Researcher: The target is a bacterial STAS/SEC14 domain-containing protein, with this sequence: MIEVLTDFPDEVAAFVCHGHVTKDDYETVVIPDIEKRLLNHDKVRIYYEIGSDFGGFDPGAMWEDTKLGFSHFLRWERFAVVTDIEWIKQTVKFVGFLMPGELRTFTPTQAEEARAWVSAESG

The starting minibinder is: SLIKRILLELKAKFGIVIKVLEEYFKNMKNHDDKEIKDLLSEMKSTYSSLVKNVKGVVENDDESKLYSIERQLSYMYALMLMILKLIEENQ

Computed backbone of the complex, before any changes:
């Protein structure tokens, strides 16, 4: 399940992952939210928090995330990933190597730092 | 062109990713894990096809390959995510 957060600038799409994240979560929540912001902004930023009750991504969710990322390859500016899960932190290193923009991981205790960084004005 | 530079850069980076993932797998306690081995094999096979398609775009301006390239990049990325998850779970 994906929760959408508010109180971020309009160019920031902000989500919290709860339990199992499915293909349907991406198709109905994540993709529509990001596509809407891409209509109004040349570059979009992502705040992505892995909740304490996180149970995993199904293969369909991983596929939808991947398609979204490459469909808009030049449109990503910043990714803040909030997690203490080791395989996700390692994955973020590979993603940051492959994808454009700035990508940073933050621990759950650094969530406010993550919010501040992803929302900060360019400059 | 911009698209040709992006494709060449992604091809080069995925080549490196595959090499790093193979080294991680080789150094695992269970370096004979069949699921990871099969996913790596699939990623390498997809990469070989990607190299040919990128060559078609870059050298021959064969833009009919762009859709296949996007799907191959997406597929290898998804395989990378699954492999990284499995490697960490087996440590």

Modeller: All structures and binding effects here are model predictions, so experiments might show something different.

Researcher: Imagine a design that differs from the starting binder only by Leu81→Val. How does its affinity compare?

Modeller: Predicted affinity is roughly unchanged. Leu81, on binder helix 3, rests against the target's Met62 and Thr91. The shorter valine keeps only Thr91, so the Met62 contact seems dispensable. The start remains the parent sequence, the best so far and the basis for further swaps.

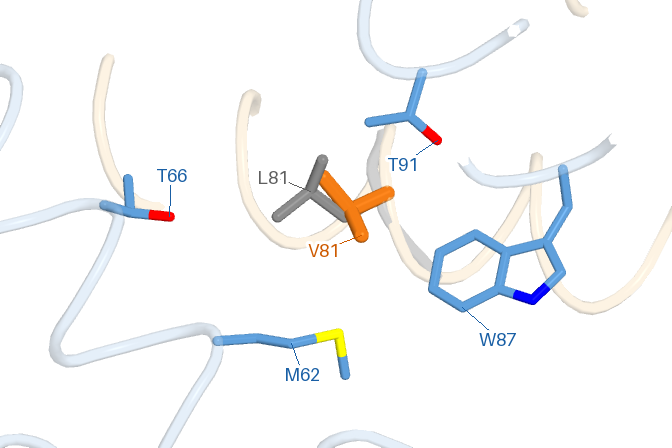
Leu81→Val, with the old side chain gray, the new one orange, and target Met62, Thr66, Trp87 and Thr91 blue. Dashes in these pictures mark polar contacts in a single prediction; the text goes by what most predictions agree on, which may be fewer bonds.

Researcher: Following Leu81→Ile, how does the binder compare with the parent sequence?

Modeller: It is predicted to bind comparably, and the swap is not kept. Isoleucine also holds target Thr91 and loses Met62, suggesting that several branched hydrophobic side chains serve here.

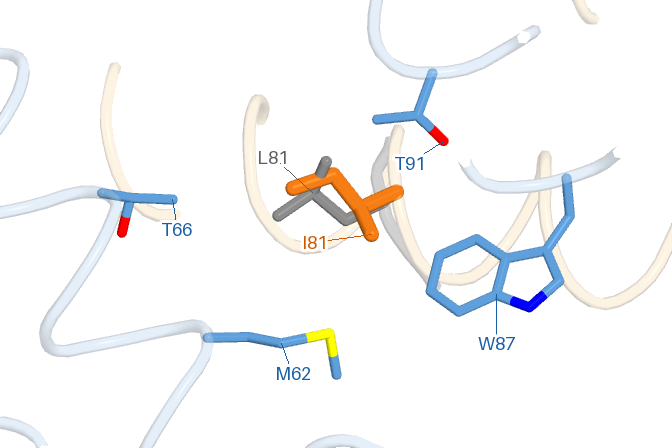
Leu81→Ile beside target Met62 and Thr91.

Researcher: Does Leu21→Pro improve binding?

Modeller: No, predicted binding declines sharply. Leu21, on binder helix 1, touches target Phe94, while the proline design has no reliable placement. Proline lacks the backbone NH needed for helical hydrogen bonding, so it probably distorts the helix.

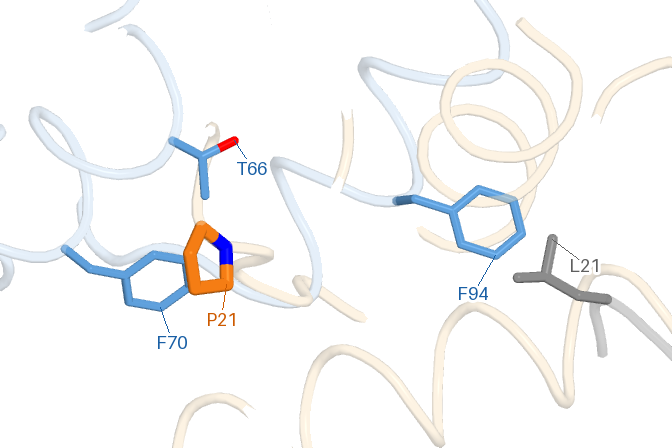
Leu21→Pro overlaid on the parent's pose, near target Phe70 and Phe94.

Researcher: Should I prioritize Leu84→Asn?

Modeller: No, expected binding falls steeply. Leu84, on binder helix 3, lies against target Thr91 and Phe94. The new contacts are uncertain, but burying a polar amide there would likely cost its hydrogen bonds to water with little in return.

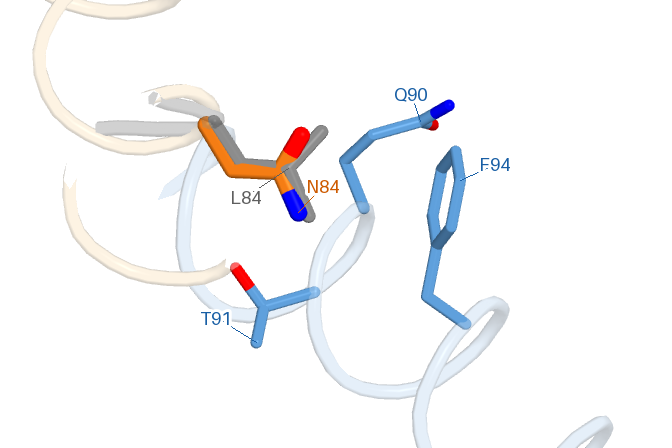
Leu84→Asn overlaid on the parent's pose, near target Gln90, Thr91 and Phe94.

Researcher: Suppose Phe14→Val, Met80→Glu and Glu88→Leu come together. What happens to affinity?

Modeller: It is predicted to be far lower. In the parent sequence, Phe14 meets target Phe70 and Leu98, Met80 meets target Phe94 and Leu98, and Glu88 meets target Trp87. This design cannot be placed with confidence. Shrinking the ring at 14 or putting a charge among hydrophobic groups at 80 could hurt, but no single swap can be blamed.

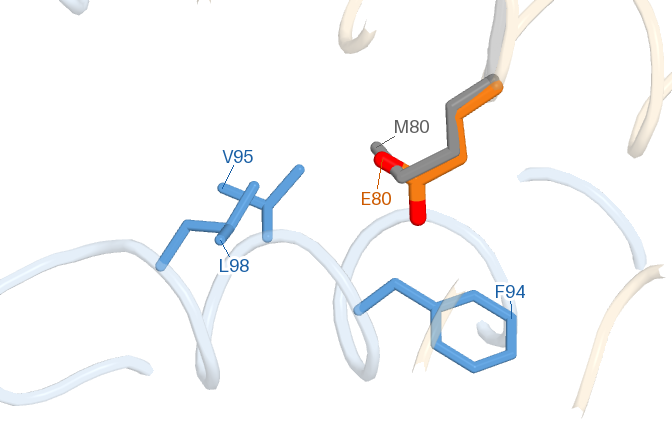
Met80→Glu beside target Phe94, Val95 and Leu98.

Researcher: After Leu10→Ile, Tyr75→Arg and Glu88→Lys, how does the binder fare?

Modeller: It is predicted to bind worse. Beforehand, binder Leu10 contacts target Phe73, Tyr75 only grazes target Trp63, and Glu88 leans on target Trp87. The swaps alter branching on helix 1 and add positive charge to helix 3, but without a dependable structure, contacts cannot explain the loss.

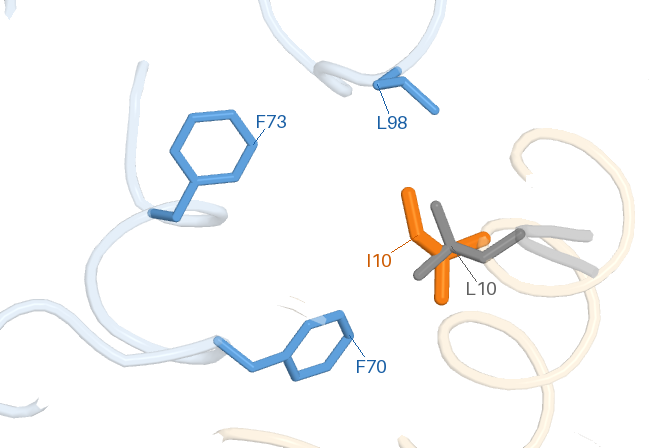
Leu10→Ile beside target Phe70, Phe73 and Leu98.

Researcher: Is binding improved with Leu84→Trp?

Modeller: No, modelled binding declines, though less than with asparagine. The new arrangement is unclear. The bulky indole may fit poorly where leucine meets target Thr91 and Phe94, so size seems to matter along with hydrophobicity.

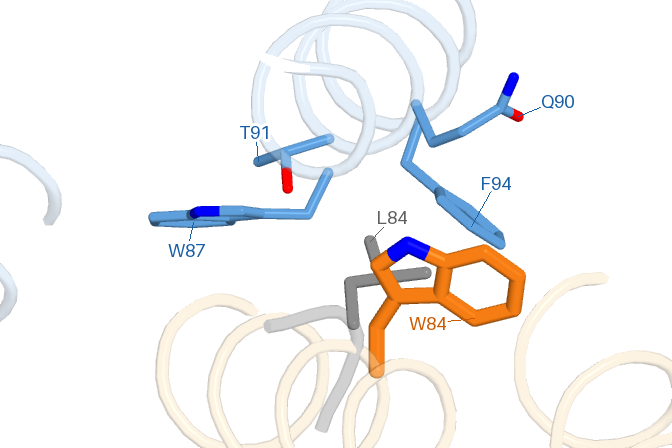
Leu84→Trp beside target Trp87, Thr91 and Phe94.

Researcher: Does Met80→Trp deserve priority?

Modeller: No, predicted binding falls a long way. The binder's flexible methionine, on helix 3, fits against target Phe94 and Leu98. Tryptophan gives no trustworthy pose, and its rigid rings may hold the two surfaces apart.

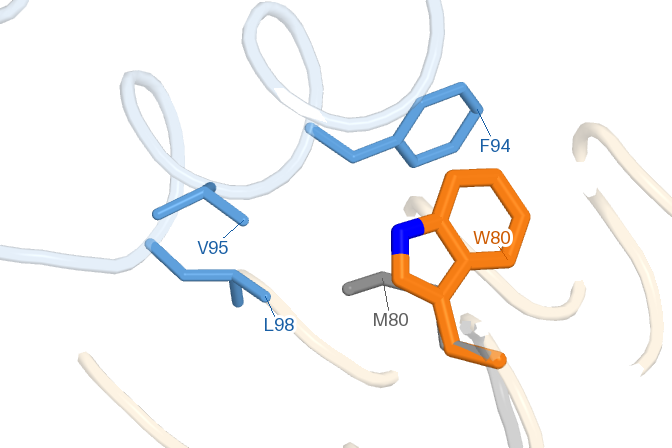
Met80→Trp overlaid on the parent's pose, near target Phe94, Val95 and Leu98.

Researcher: With Ile16→Phe as the only difference, how does affinity compare?

Modeller: Computed affinity is much lower. Ile16, on binder helix 1, touches target Phe97. Two aromatic rings can pair well, but only with room and a suitable angle. These may be lacking here, although the new geometry is unresolved.

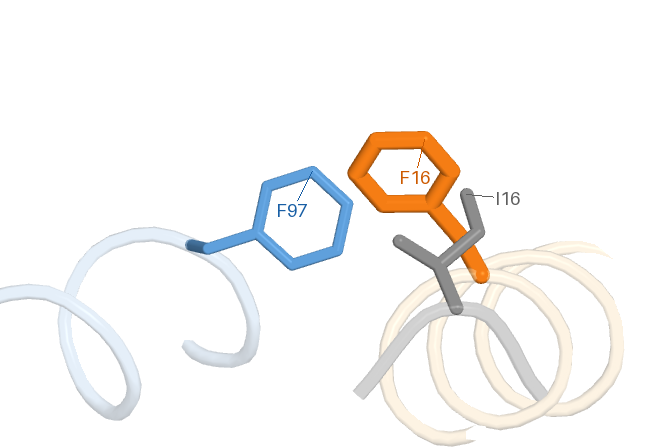
Ile16→Phe beside target Phe97.

Researcher: Following Ala78→Glu, how does the design bind?

Modeller: Far worse, by prediction. The methyl group of Ala78, on binder helix 3, sits against target Trp63. No clear binding mode emerges for glutamate, whose charge is plausibly costly to bury against that ring.

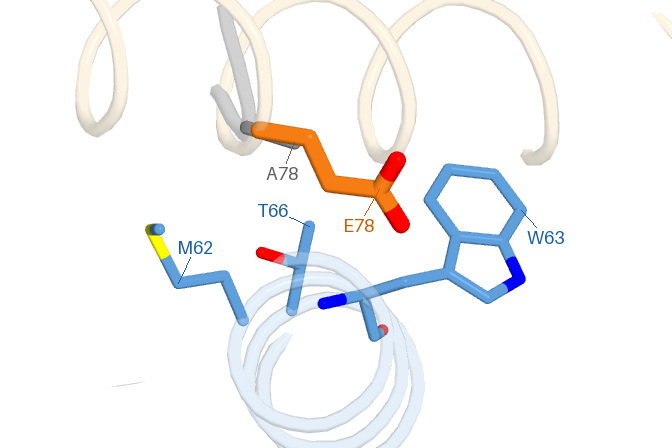
Ala78→Glu overlaid on the parent's pose, near target Met62, Trp63 and Thr66.

Researcher: Does Ile6→Leu improve on the parent sequence?

Modeller: No, predicted binding is on a par. Ile6, early in binder helix 1, reaches Phe73 and Leu74 in a target loop. Leucine retains only Phe73, apparently at little cost. The parent sequence is still the starting one.

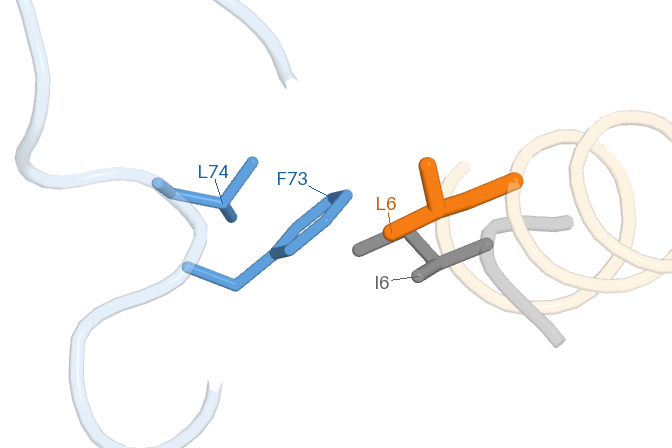
Ile6→Leu beside target Phe73 and Leu74.

Researcher: Should I prioritize Glu88→Tyr?

Modeller: Yes, predicted binding rises greatly. Near the end of binder helix 3, glutamate touches only target Trp87, whereas tyrosine spans Glu86, Trp87 and Gln90. Binder Glu89 also gains contact with that tryptophan. The ring probably covers more of the target helix, and removing a negative charge near target Glu86 may help. Tyr88 joins the parent sequence.

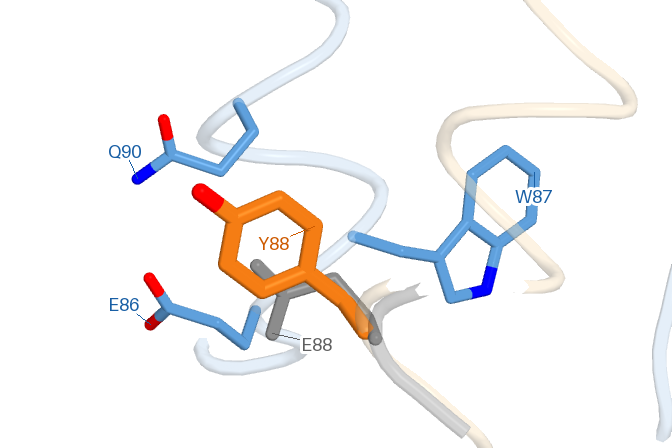
Glu88→Tyr beside target Glu86, Trp87 and Gln90.

Researcher: Imagine adding only Tyr77→Met. How does affinity compare with that parent sequence?

Modeller: Expected affinity is far higher, and the swap is kept. On binder helix 3, tyrosine contacts target Thr66, Phe70, Val95 and Leu98. Methionine trades Val95 for Met99 in this design. Binder Leu10 also gains target Phe70, and binder Glu70 gains target Phe70 and Ser71. A slimmer, flexible side chain may let the surfaces settle closer.

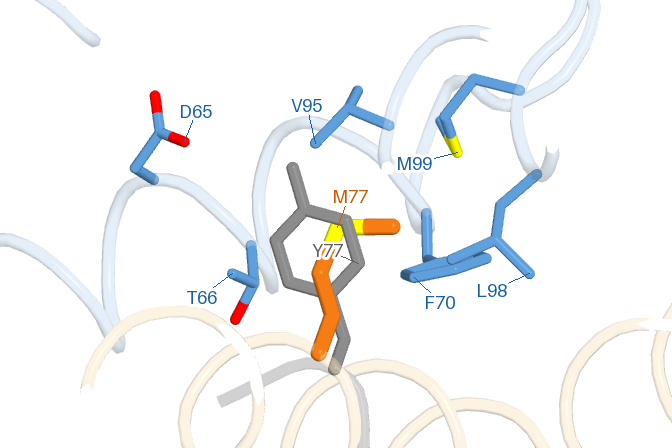
Tyr77→Met among target Thr66, Phe70, Val95, Leu98 and Met99.

Researcher: Following Gln91→His, how does binding compare?

Modeller: It is predicted to be similar, so glutamine stays. Neither side chain makes a lasting target contact from this position at the binder's C-terminal tip.

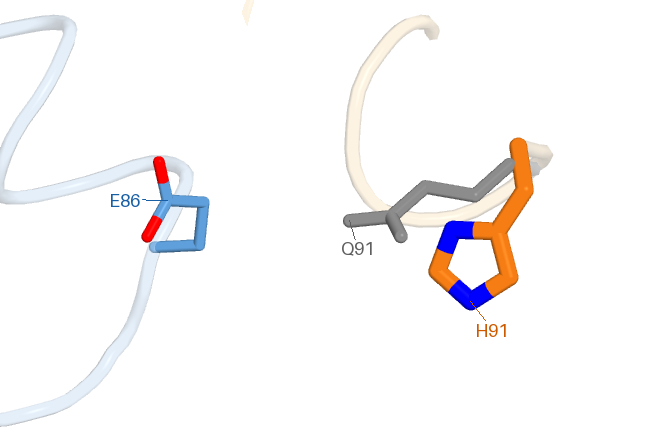
Gln91→His with target Glu86.

Researcher: Do Tyr24→Met, Ala78→Leu and Leu81→Ile together improve binding?

Modeller: Yes, modelled binding improves, and all three enter the parent sequence. Met24, on binder helix 1, keeps tyrosine's contact with target Phe94. Leu78 holds target Trp63 and adds Met62, while Ile81 gives up that methionine and keeps target Thr91. Binder Arg71 and Met82 lose their contacts with target Trp63 and Pro59, respectively.

Leu78 may fill space that alanine leaves empty, which would suggest that glutamate's problem there is charge more than size. Still, the credit belongs to the set: only Leu81→Ile appears alone, and it is neutral in the starting binder.

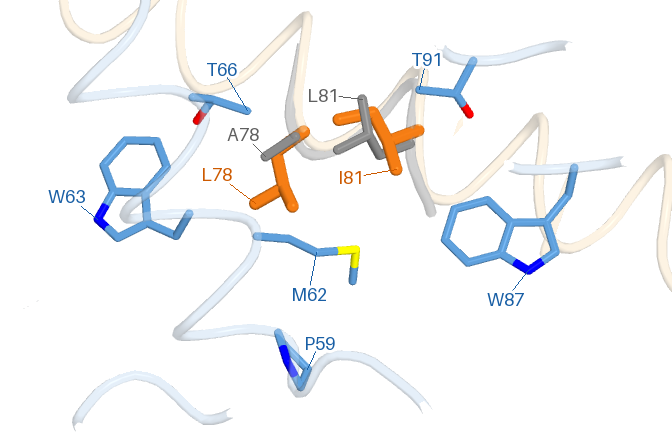
Leu81→Ile and Ala78→Leu beside target Pro59, Met62, Trp63 and Thr91.

Researcher: Is Leu84→Ile one to prioritize?

Modeller: There is no particular reason to, as predicted binding is about the same. Isoleucine keeps target Thr91 and Phe94 and adds Gln90 without evident benefit. Matching leucine's size and hydrophobicity probably explains why it is tolerated. Leu84 stays.

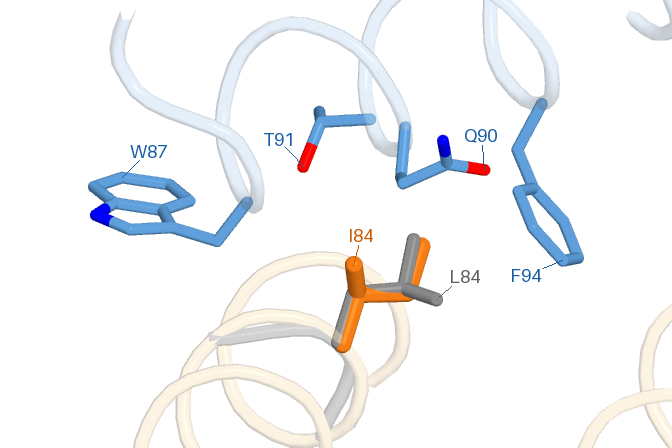
Leu84→Ile beside target Gln90, Thr91 and Phe94.

Researcher: If the only swap is Ile16→Val, how does affinity compare?

Modeller: Computed affinity is roughly unchanged, and the parent sequence stands. Valine still reaches target Phe97, so this position seems to accept a smaller branched side chain much more readily than a ring.

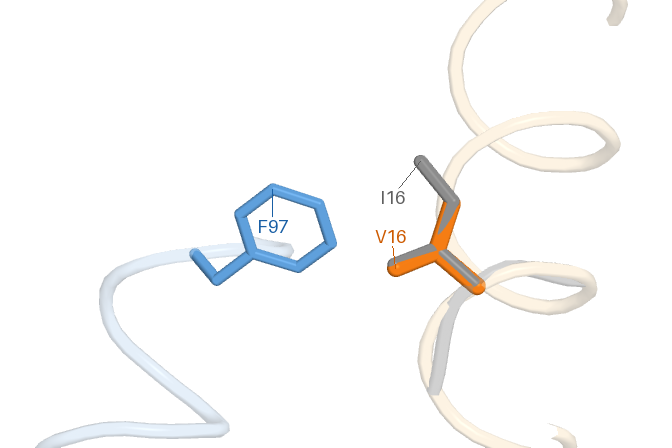
Ile16→Val beside target Phe97.

Researcher: Which design is best overall?

Modeller: The one carrying Tyr24→Met, Tyr77→Met, Ala78→Leu, Leu81→Ile and Glu88→Tyr. It is predicted to bind far better than the start, with a confidently modelled interface. Its sequence is: SLIKRILLELKAKFGIVIKVLEEMFKNMKNHDDKEIKDLLSEMKSTYSSLVKNVKGVVENDDESKLYSIERQLSYMMLLMIMILKLIYENQ

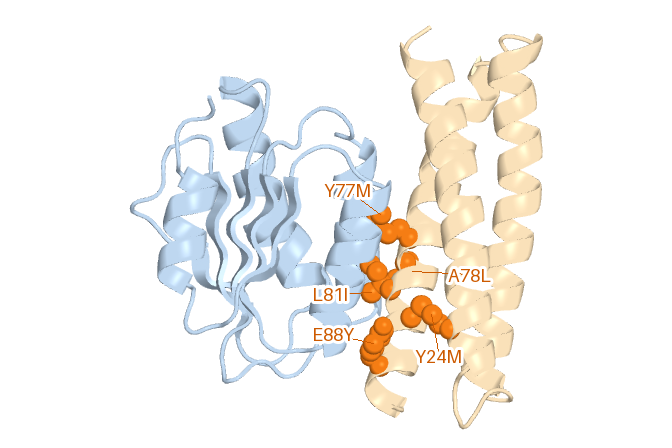
The whole final complex, with the target pale blue, the binder pale orange and side chains that differ from the start as orange spheres.

Researcher: What does this target want from a binder?

Modeller: The predictions favor a closely fitted hydrophobic face on helices 1 and 3. On helix 1, binder Ile6, Leu10 and Phe14 cover the target patch around Phe70 and Phe73. Binder Ile16, Val17, Val20, Leu21 and Met24 line target Phe94 and Phe97, and binder Lys13 hydrogen-bonds to the backbone of that Phe97.

On helix 3, the clearest predicted gains come from flexible methionine at 77, between target Phe70 and Leu98, and tyrosine at 88, which lies against target Trp87 and hydrogen-bonds to Gln90 in the final design. Between them, the predictions favor moderate nonpolar side chains: leucine at 78 alongside its companion swaps, methionine at 80, leucine, isoleucine or valine at 81, and leucine or isoleucine at 84. They argue against proline at 21, glutamate at 78, asparagine at 84, and bulky rings at 16, 80 and 84, even though the target surface is rich in aromatic residues.